The target is the ascorbate-specific IIB component of a PTS system from Entomoplasmatales.

Target sequence: MKFVAVCGQGLGSSLIIEMSIRDILISMGRDDIEVEHTNLNSFNNGDPSIDAVICGIDLADSIDFENKIVLNNLLDKEEIEEKLSEFFKENAM

Starting nanobody, numbered sequentially along the chain: QVQLQESGGGLVQAGSSLRLACAATGSIVEDMIVGWYRQAPGKQRGMVAIIFNDGRRLYADSVKGRFTISRDNAKNTVYLQMNSLKPEDTATYYCHAIRVDYTDPKGTIPEYWGQGTQVTVSS

Co-folded model of the target and the binder:
Amino acid sequence: MKFVAVCGQGLGSSLIIEMSIRDILISMGRDDIEVEHTNLNSFNNGDPSIDAVICGIDLADSIDFENKIVLNNLLDKEEIEEKLSEFFKENAM
Amino acid sequence: QVQLQESGGGLVQAGSSLRLACAATGSIVEDMIVGWYRQAPGKQRGMVAIIFNDGRRLYADSVKGRFTISRDNAKNTVYLQMNSLKPEDTATYYCHAIRVDYTDPKGTIPEYWGQGTQVTVSS
Repeated sequence: MKFVAVCGQGLGSSLIIEMSIRDILISMGRDDIEVEHTNLNSFNNGDPSIDAVICGIDLADSIDFENKIVLNNLLDKEEIEEKLSEFFKENAM
Repeated sequence: QVQLQESGGGLVQAGSSLRLACAATGSIVEDMIVGWYRQAPGKQRGMVAIIFNDGRRLYADSVKGRFTISRDNAKNTVYLQMNSLKPEDTATYYCHAIRVDYTDPKGTIPEYWGQGTQVTVSS
């Protein structure tokens, strides 16, 4: 199972966002979920290996993908946990 | 506004040590995730080391055991101690930081880069 963080950040920030999300998923008992990062230009919405996209509000309307997890703050642990929990409940994961 | 100033670069022989410093103004380093990145001519900028706000440290495989990242909160400065330097370590070294408690209204996370300091390791 793979989640992809799509952000408009540079190399350093994108890596940090990916690692933050990965650490949170592990703390929720979901170390079975792989996390990657990409930018909007490189994102492939037709990739069948992608189960969900994580993005900020600024990119949400630009990303054509069904399973989107939209965040106000990509580094807010409490928000990320809340939004992931809601996503898992709504999608029976 | 956060500003980062690197120092400590230079020309040294292989096997030598250098300590790079990244002095921050405009925010405190303990509220930031701070990292060192390097870029050699014709190559992409790559991660060297990161120190997280909670004190966790991450290193590129190529520098593990030789480089140490640390934070001095009193001086508002992050250091990269570089030991056993090799010619392959020759690059411009850049300090990078983000604030963990801030997003702009567009949901992007502000990132800050220093101007870079040159490290040249001769054989």

All structures and effects on binding described here come from computation, not experiment.

What does I33R+R56G+R99P do to the nanobody, whose Ile33 rests on target Ile16, Arg56 forms a salt bridge with target Asp23, and Arg99 grazes target Leu75?

Result: The mutant is predicted to be deleterious and cannot be placed reliably. Putting a charge beside a hydrophobic residue, losing the salt bridge or constraining CDR3 could each contribute.

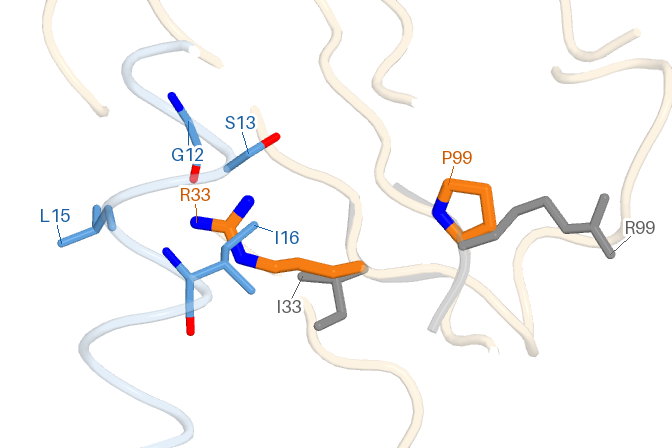
I33R and R99P near target Leu15 and Ile16, with old side chains gray, new ones orange and target residues blue. Only one of the repeated predictions is pictured each time, with dashes for its possible hydrogen bonds; the text goes by what most predictions agree on, which may be fewer bonds.

How does I33L+I109V+E111Y fare? Besides Ile33, it replaces two CDR3 residues. Ile109 lies against target Ile17, Leu74 and Leu75, its backbone hydrogen-bonding to target Gln9. Glu111 hydrogen-bonds to target Ser13 and the Gly10 backbone.

Result: Computed binding goes down, and the binding position is uncertain. Tyrosine may suit the polar Gly10–Ser13 site poorly, though no substitution is isolated.

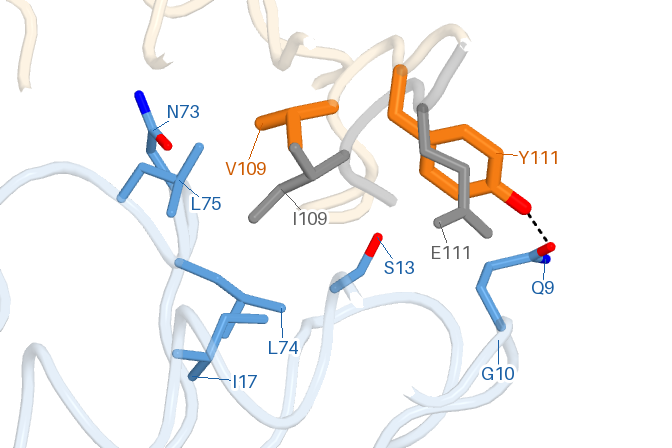
I109V and E111Y near target Gln9, Gly10, Ser13 and Leu75.

What about L58M, at the CDR2 leucine touching target Met19?

Result: It is predicted to be neutral, so the starting design stays. Met58 keeps the contact, plausibly as a similarly sized hydrophobic residue, and framework Arg45 reaches target Leu11.

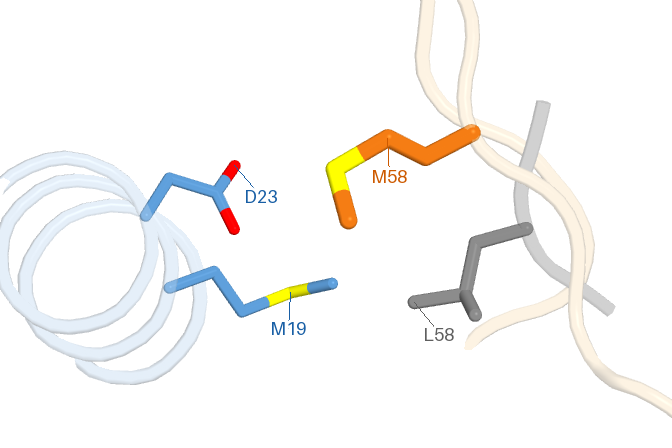
L58M near target Met19 and Asp23.

What happens when E111D shortens the acid bonded to target Gly10 and Ser13?

Result: Predicted affinity is about the same, and the substitution is not kept. Asp111 holds Ser13 but loses Gly10, while the nanobody's Arg45 again meets target Leu11. A shorter carboxylate seems adequate here.

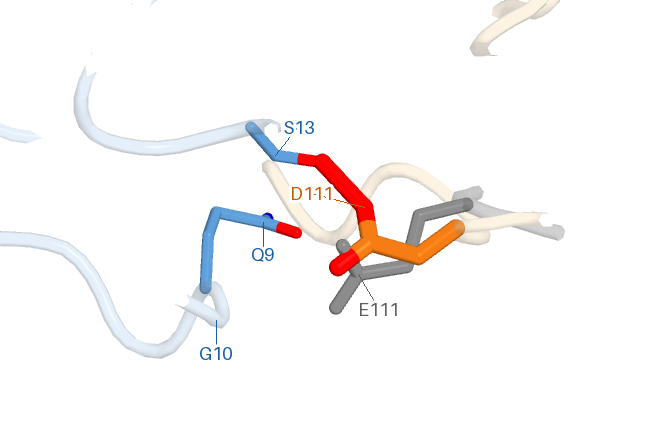
E111D near target Gly10 and Ser13.

What follows from I33L+I50P+L58V, where Ile33 contacts target Ile16, Ile50 brushes target Leu15 and Ile16, and Leu58 meets target Met19?

Result: The mutant is less likely to bind, by the model, and has no dependable placement. Proline may disturb the strand leading into CDR2, but the other substitutions could share the blame.

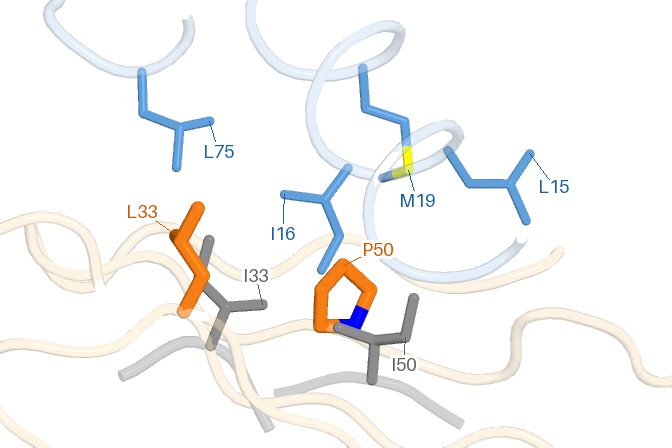
I33L and I50P near target Leu15, Ile16 and Met19.

How does I50D+T103Q+E111Q compare? Ile50 and Thr103 lightly touch target Leu15/Ile16 and Asn72/Asn73 respectively, while Glu111 bonds to target Gly10 and Ser13.

Result: It is predicted to be harmful, with no trustworthy complex. A new charge beside hydrophobic residues and the loss of the carboxylate at 111 are both plausible causes.

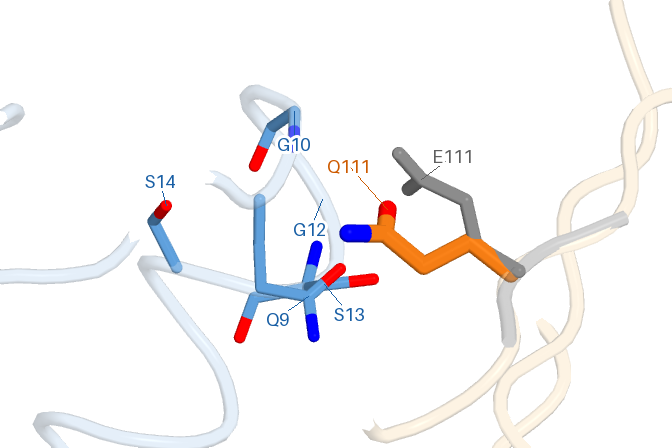
E111Q near target Gly10 and Ser13.

What does I50V+I109G+E111D do? It shortens Ile50 beside target Leu15 and Ile16, Ile109 against target Ile17, Leu74 and Leu75, and Glu111 at target Ser13.

Result: Predicted affinity is lower, and the pose is unresolved. E111D alone is tolerated, so suspicion falls on the others, especially Gly109, which has no side chain to cover the hydrophobic patch.

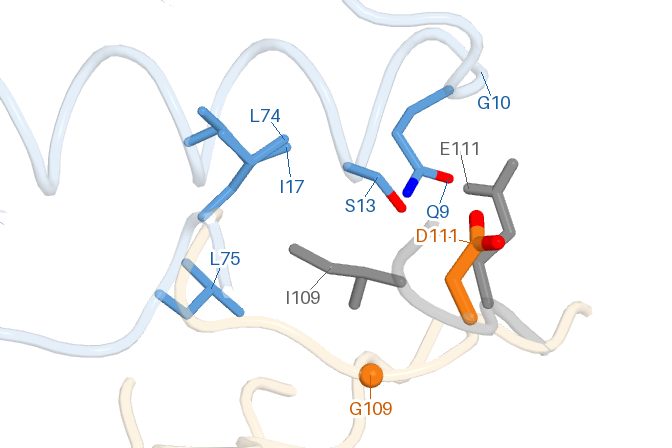
I109G and E111D near target Ser13, Ile17, Leu74 and Leu75.

What about R56Q+L58K+I109V, replacing the arginine paired with target Asp23, the leucine on target Met19, and the isoleucine on target Ile17, Leu74 and Leu75?

Result: Computed binding goes up, making this the best design so far. Gln56 only skims Asp23, but Lys58 takes over the salt bridge while still lying along Met19, which the nanobody's Ile50 now also contacts. Val109 keeps Leu75 and the backbone bond to target Gln9. Lysine's hydrocarbon stem and charged tip may suit this mixed site, though the credit cannot be divided.

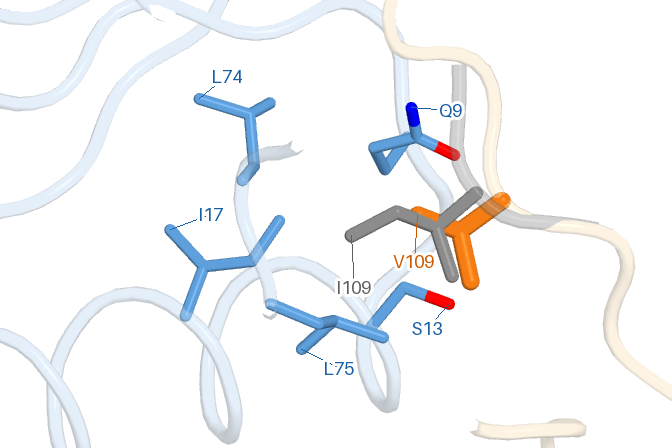
I109V near target Gln9, Ile17, Leu74 and Leu75.

What does K106R change, where the CDR3 lysine leans on target Asp58?

Result: It is predicted to be harmless but is not adopted. Arg106 makes the same contact without forming a salt bridge, so the two long, basic side chains look interchangeable.

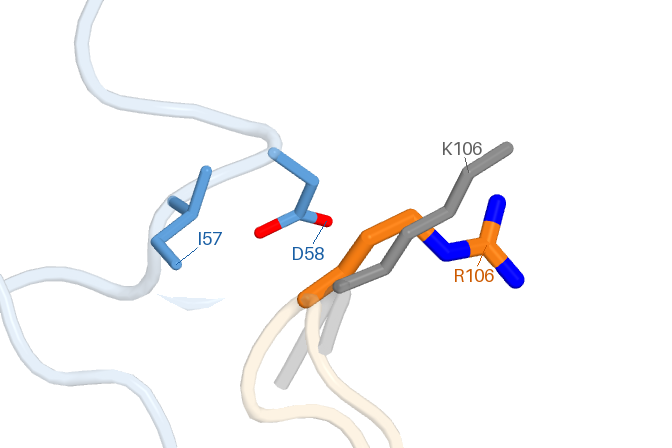
K106R near target Ile57 and Asp58.

How does Q56G+Y102H+T108Y fare? Gln56 skims target Asp23, Tyr102 has a backbone hydrogen bond to target Asn73, and Thr108 grazes target Gln9 and Asp58.

Result: Computed binding holds level, so the best design so far stands. Gly56 makes no lasting contact, His102 hydrogen-bonds to Asn73, and Tyr108 brushes Gln9. With Lys58 serving Asp23, the side chain at 56 seems dispensable.

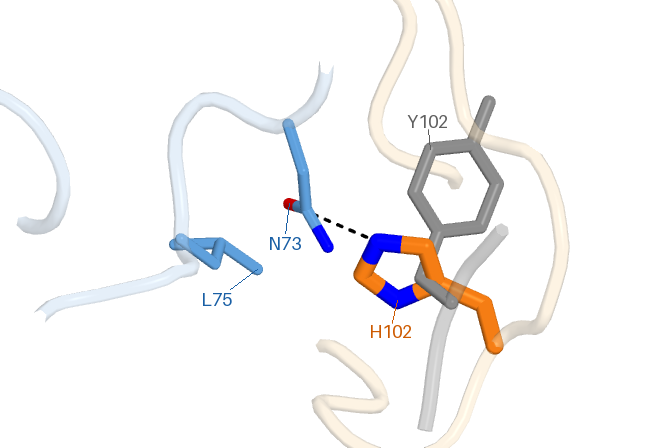
Y102H near target Asn73 and Leu75.

What comes of F52M+Y102K+E111K, given that Phe52 brushes target Ile16 and Ser20, Tyr102 bonds to target Asn73, and Glu111 to target Gly10 and Ser13?

Result: The mutant is predicted to be strongly deleterious, and no credible pose emerges. Charge reversal at 111 is a likely but unproven cause, since lysine cannot accept hydrogen bonds as a carboxylate does.

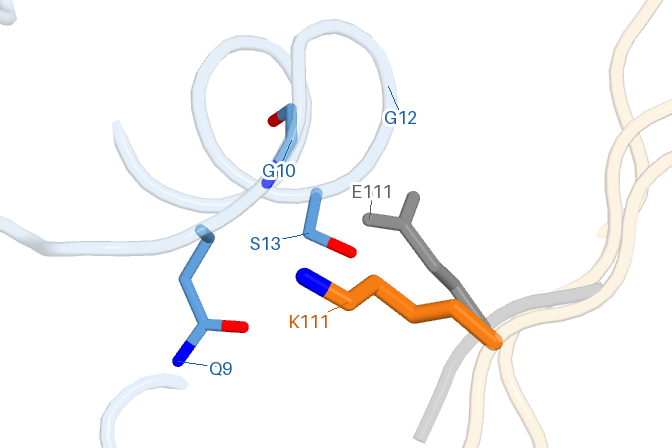
E111K near target Gly10 and Ser13.

What about Y102H+P105G+G107E in CDR3? Tyr102 bonds to target Asn73, Pro105 grazes target Ile57 and Asn72, and Gly107 grazes target Gln9, Asn72 and Leu74.

Result: Predicted affinity barely moves, and nothing is carried forward. Gly105 gains backbone bonds with target Ile57, Asp58 and Asn72. Glu107 bonds through its backbone to target Gln9 and Asp58 and touches target Leu59. Its charge near Asp58, and His102's weak hold on Asn73, may offset these gains.

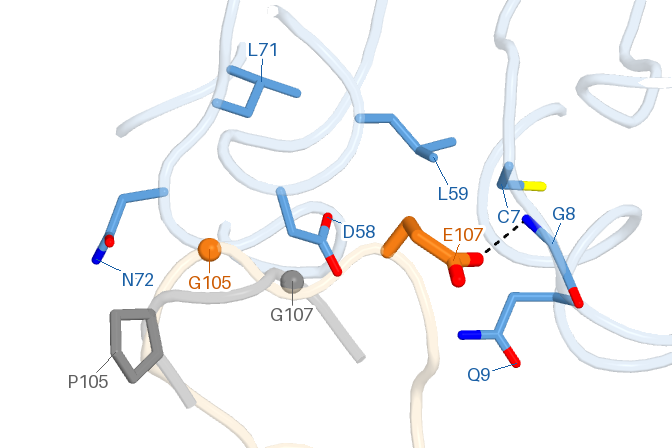
G107E and P105G near target Gln9, Asp58, Leu59 and Asn72.

What is the effect of T108V, at a threonine lightly touching target Gln9 and Asp58?

Result: It is predicted to be neutral and is left behind. Val108 still grazes Gln9, suggesting that the hydroxyl matters little. Elsewhere, the nanobody's Asp54 pairs with target Lys77.

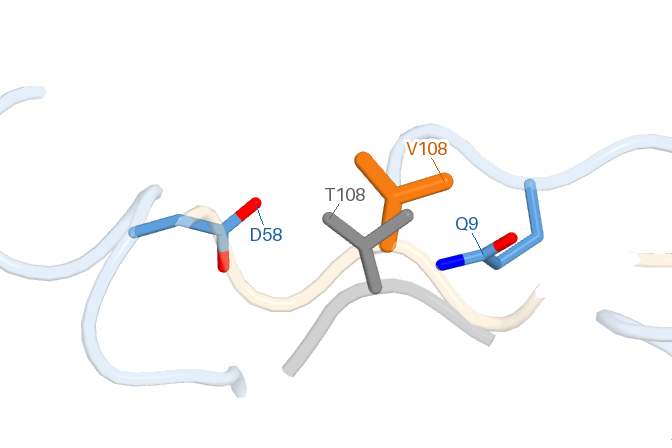
T108V near target Gln9 and Asp58.

What happens with Q56E, where glutamine skims target Asp23?

Result: The mutant is about as likely to bind, by the model, and is not retained. Glu56 sits near the like-charged Asp23, perhaps tolerated because the nanobody's Lys58 is close by.

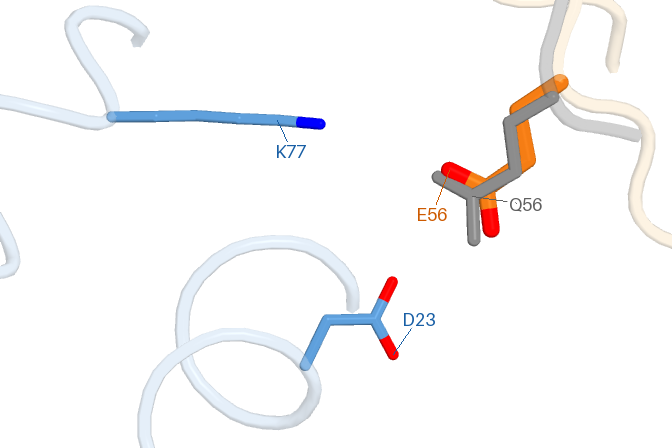
Q56E near target Asp23 and Lys77.

How does I33V affect the CDR1 contact with target Ile16?

Result: Computed binding is essentially unchanged, and Ile33 stays. Valine still reaches Ile16, so a smaller branched side chain apparently suffices. The salt bridge from nanobody Asp54 to target Lys77 appears again.

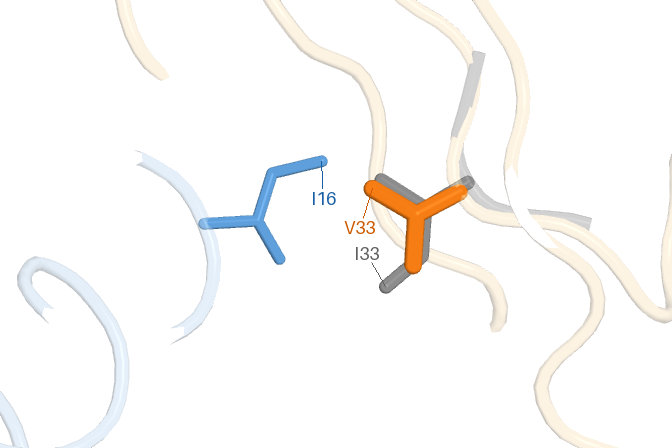
I33V beside target Ile16.

And Q56D, another substitution of the glutamine at the edge of target Asp23?

Result: Predicted affinity is similar, so Gln56 remains. Asp56 also places a negative charge near Asp23, reinforcing the impression that this position is permissive.

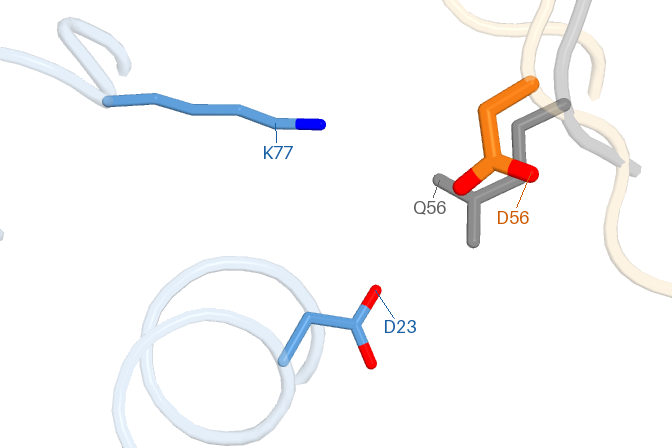
Q56D near target Asp23 and Lys77.

What does I98V+K106P+P110I do? Ile98 contacts target Ile16 and Leu75, Lys106 leans on target Asp58, and Pro110 has no regular partner.

Result: The mutant is predicted to be beneficial and becomes the best design so far. Val98 keeps Leu75, Pro106 grazes target Asn72, and Ile110 stays clear of the target. The nanobody's Phe52 and Gln56 now engage target Lys77, and its Val100 meets target Asn73. The substituted residues add little contact themselves, so a reshaped CDR3 may be responsible.

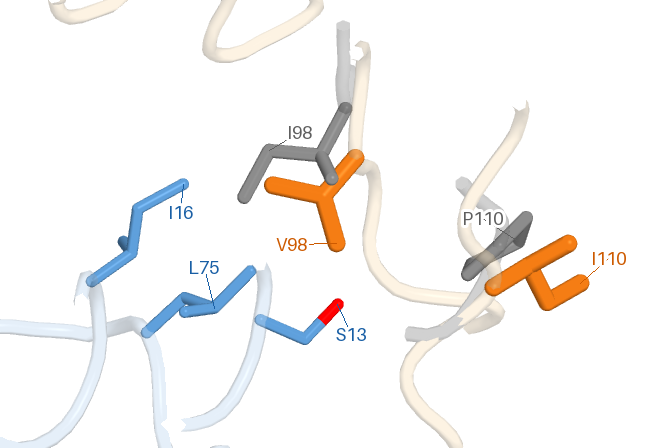
I98V and P110I near target Ser13, Ile16 and Leu75.

What about T103P, at a CDR3 threonine that now has no persistent target contact?

Result: Predicted affinity is higher, and this becomes the best design so far. Pro103 settles against target Asn73, and Val100 trades its packing there for a backbone hydrogen bond. Thr108 gains target Asp58 and Val109 gains target Leu74, while Phe52 loses target Lys77 and Tyr102 loses its Asn73 bond. Proline probably steadies a loop shape that fits the target.

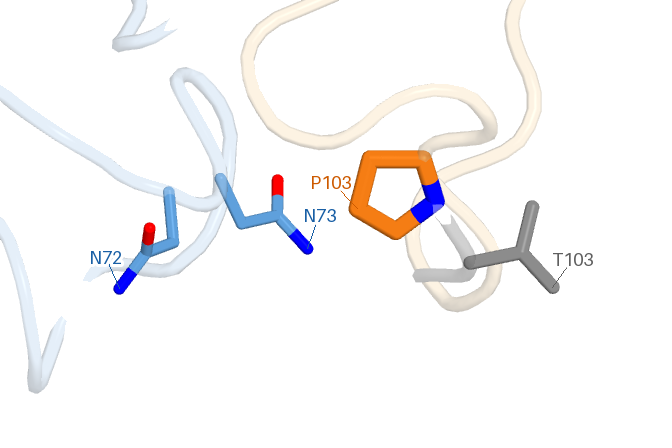
T103P near target Asn72 and Asn73.

How does I50L+V98S+V109F fare? Ile50 touches target Met19, Val98 touches target Ser13 and Leu75, and Val109 lies against target Gln9, Leu74 and Leu75, with a backbone bond to Gln9.

Result: Computed binding goes down sharply, so the mutant is dropped. Leu50 adds target Ile16, and Ser98 hydrogen-bonds to Ser13 but leaves Leu75. Phe109 reaches target Ser13 and Ile17 but loses Leu74 and the Gln9 bond. Framework Met47 loses target Leu15, although Tyr37 and Phe52 gain contacts. A polar residue and a bulky ring may together upset a close hydrophobic fit.

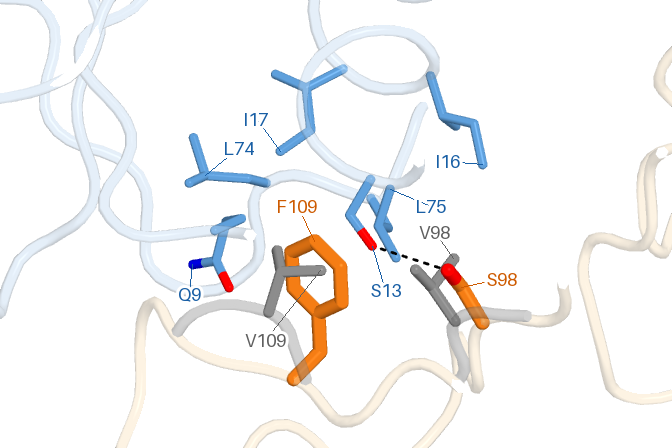
V109F and V98S near target Gln9, Ser13, Ile17 and Leu75.

The best design overall carries R56Q+L58K+I98V+T103P+K106P+I109V+P110I. It is predicted to bind far better than the start, with a moderately confident interface.

Final sequence: QVQLQESGGGLVQAGSSLRLACAATGSIVEDMIVGWYRQAPGKQRGMVAIIFNDGQRKYADSVKGRFTISRDNAKNTVYLQMNSLKPEDTATYYCHAVRVDYPDPPGTVIEYWGQGTQVTVSS

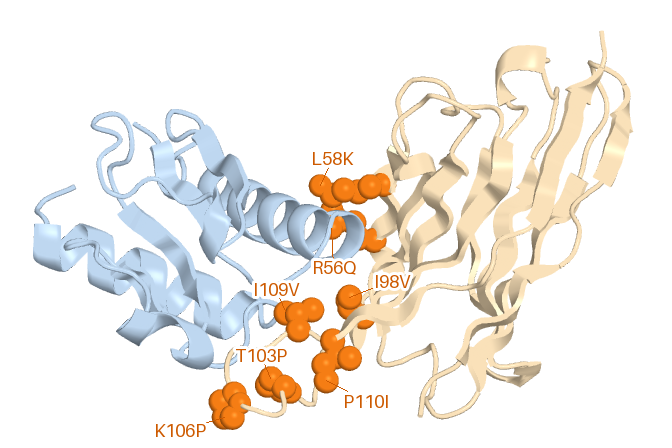
The final complex, with the target pale blue, the nanobody pale orange and side chains that differ from the start as orange spheres.

For this target, the predictions favor hydrophobic cover of the helix bearing Gly12, Leu15, Ile16 and Met19, supplied by the nanobody's Tyr37, His96, Met47, Ile33 and Ile50. Modest branched side chains at 98 and 109 suit target Leu75, and a carboxylate at 111 suits target Gly10 and Ser13. Lys58 serves both target Met19 and Asp23, leaving position 56 tolerant, while Asp54 pairs with target Lys77. Proline at 103 is favored, in a CDR3 whose backbone bonds to target Gln9, Asn72 and Asn73.

The substitutions to avoid were tested only in combinations, so the warnings are tentative: arginine or leucine at 33, proline or aspartate at 50, serine at 98, glycine or phenylalanine at 109, and loss of the acid at 111.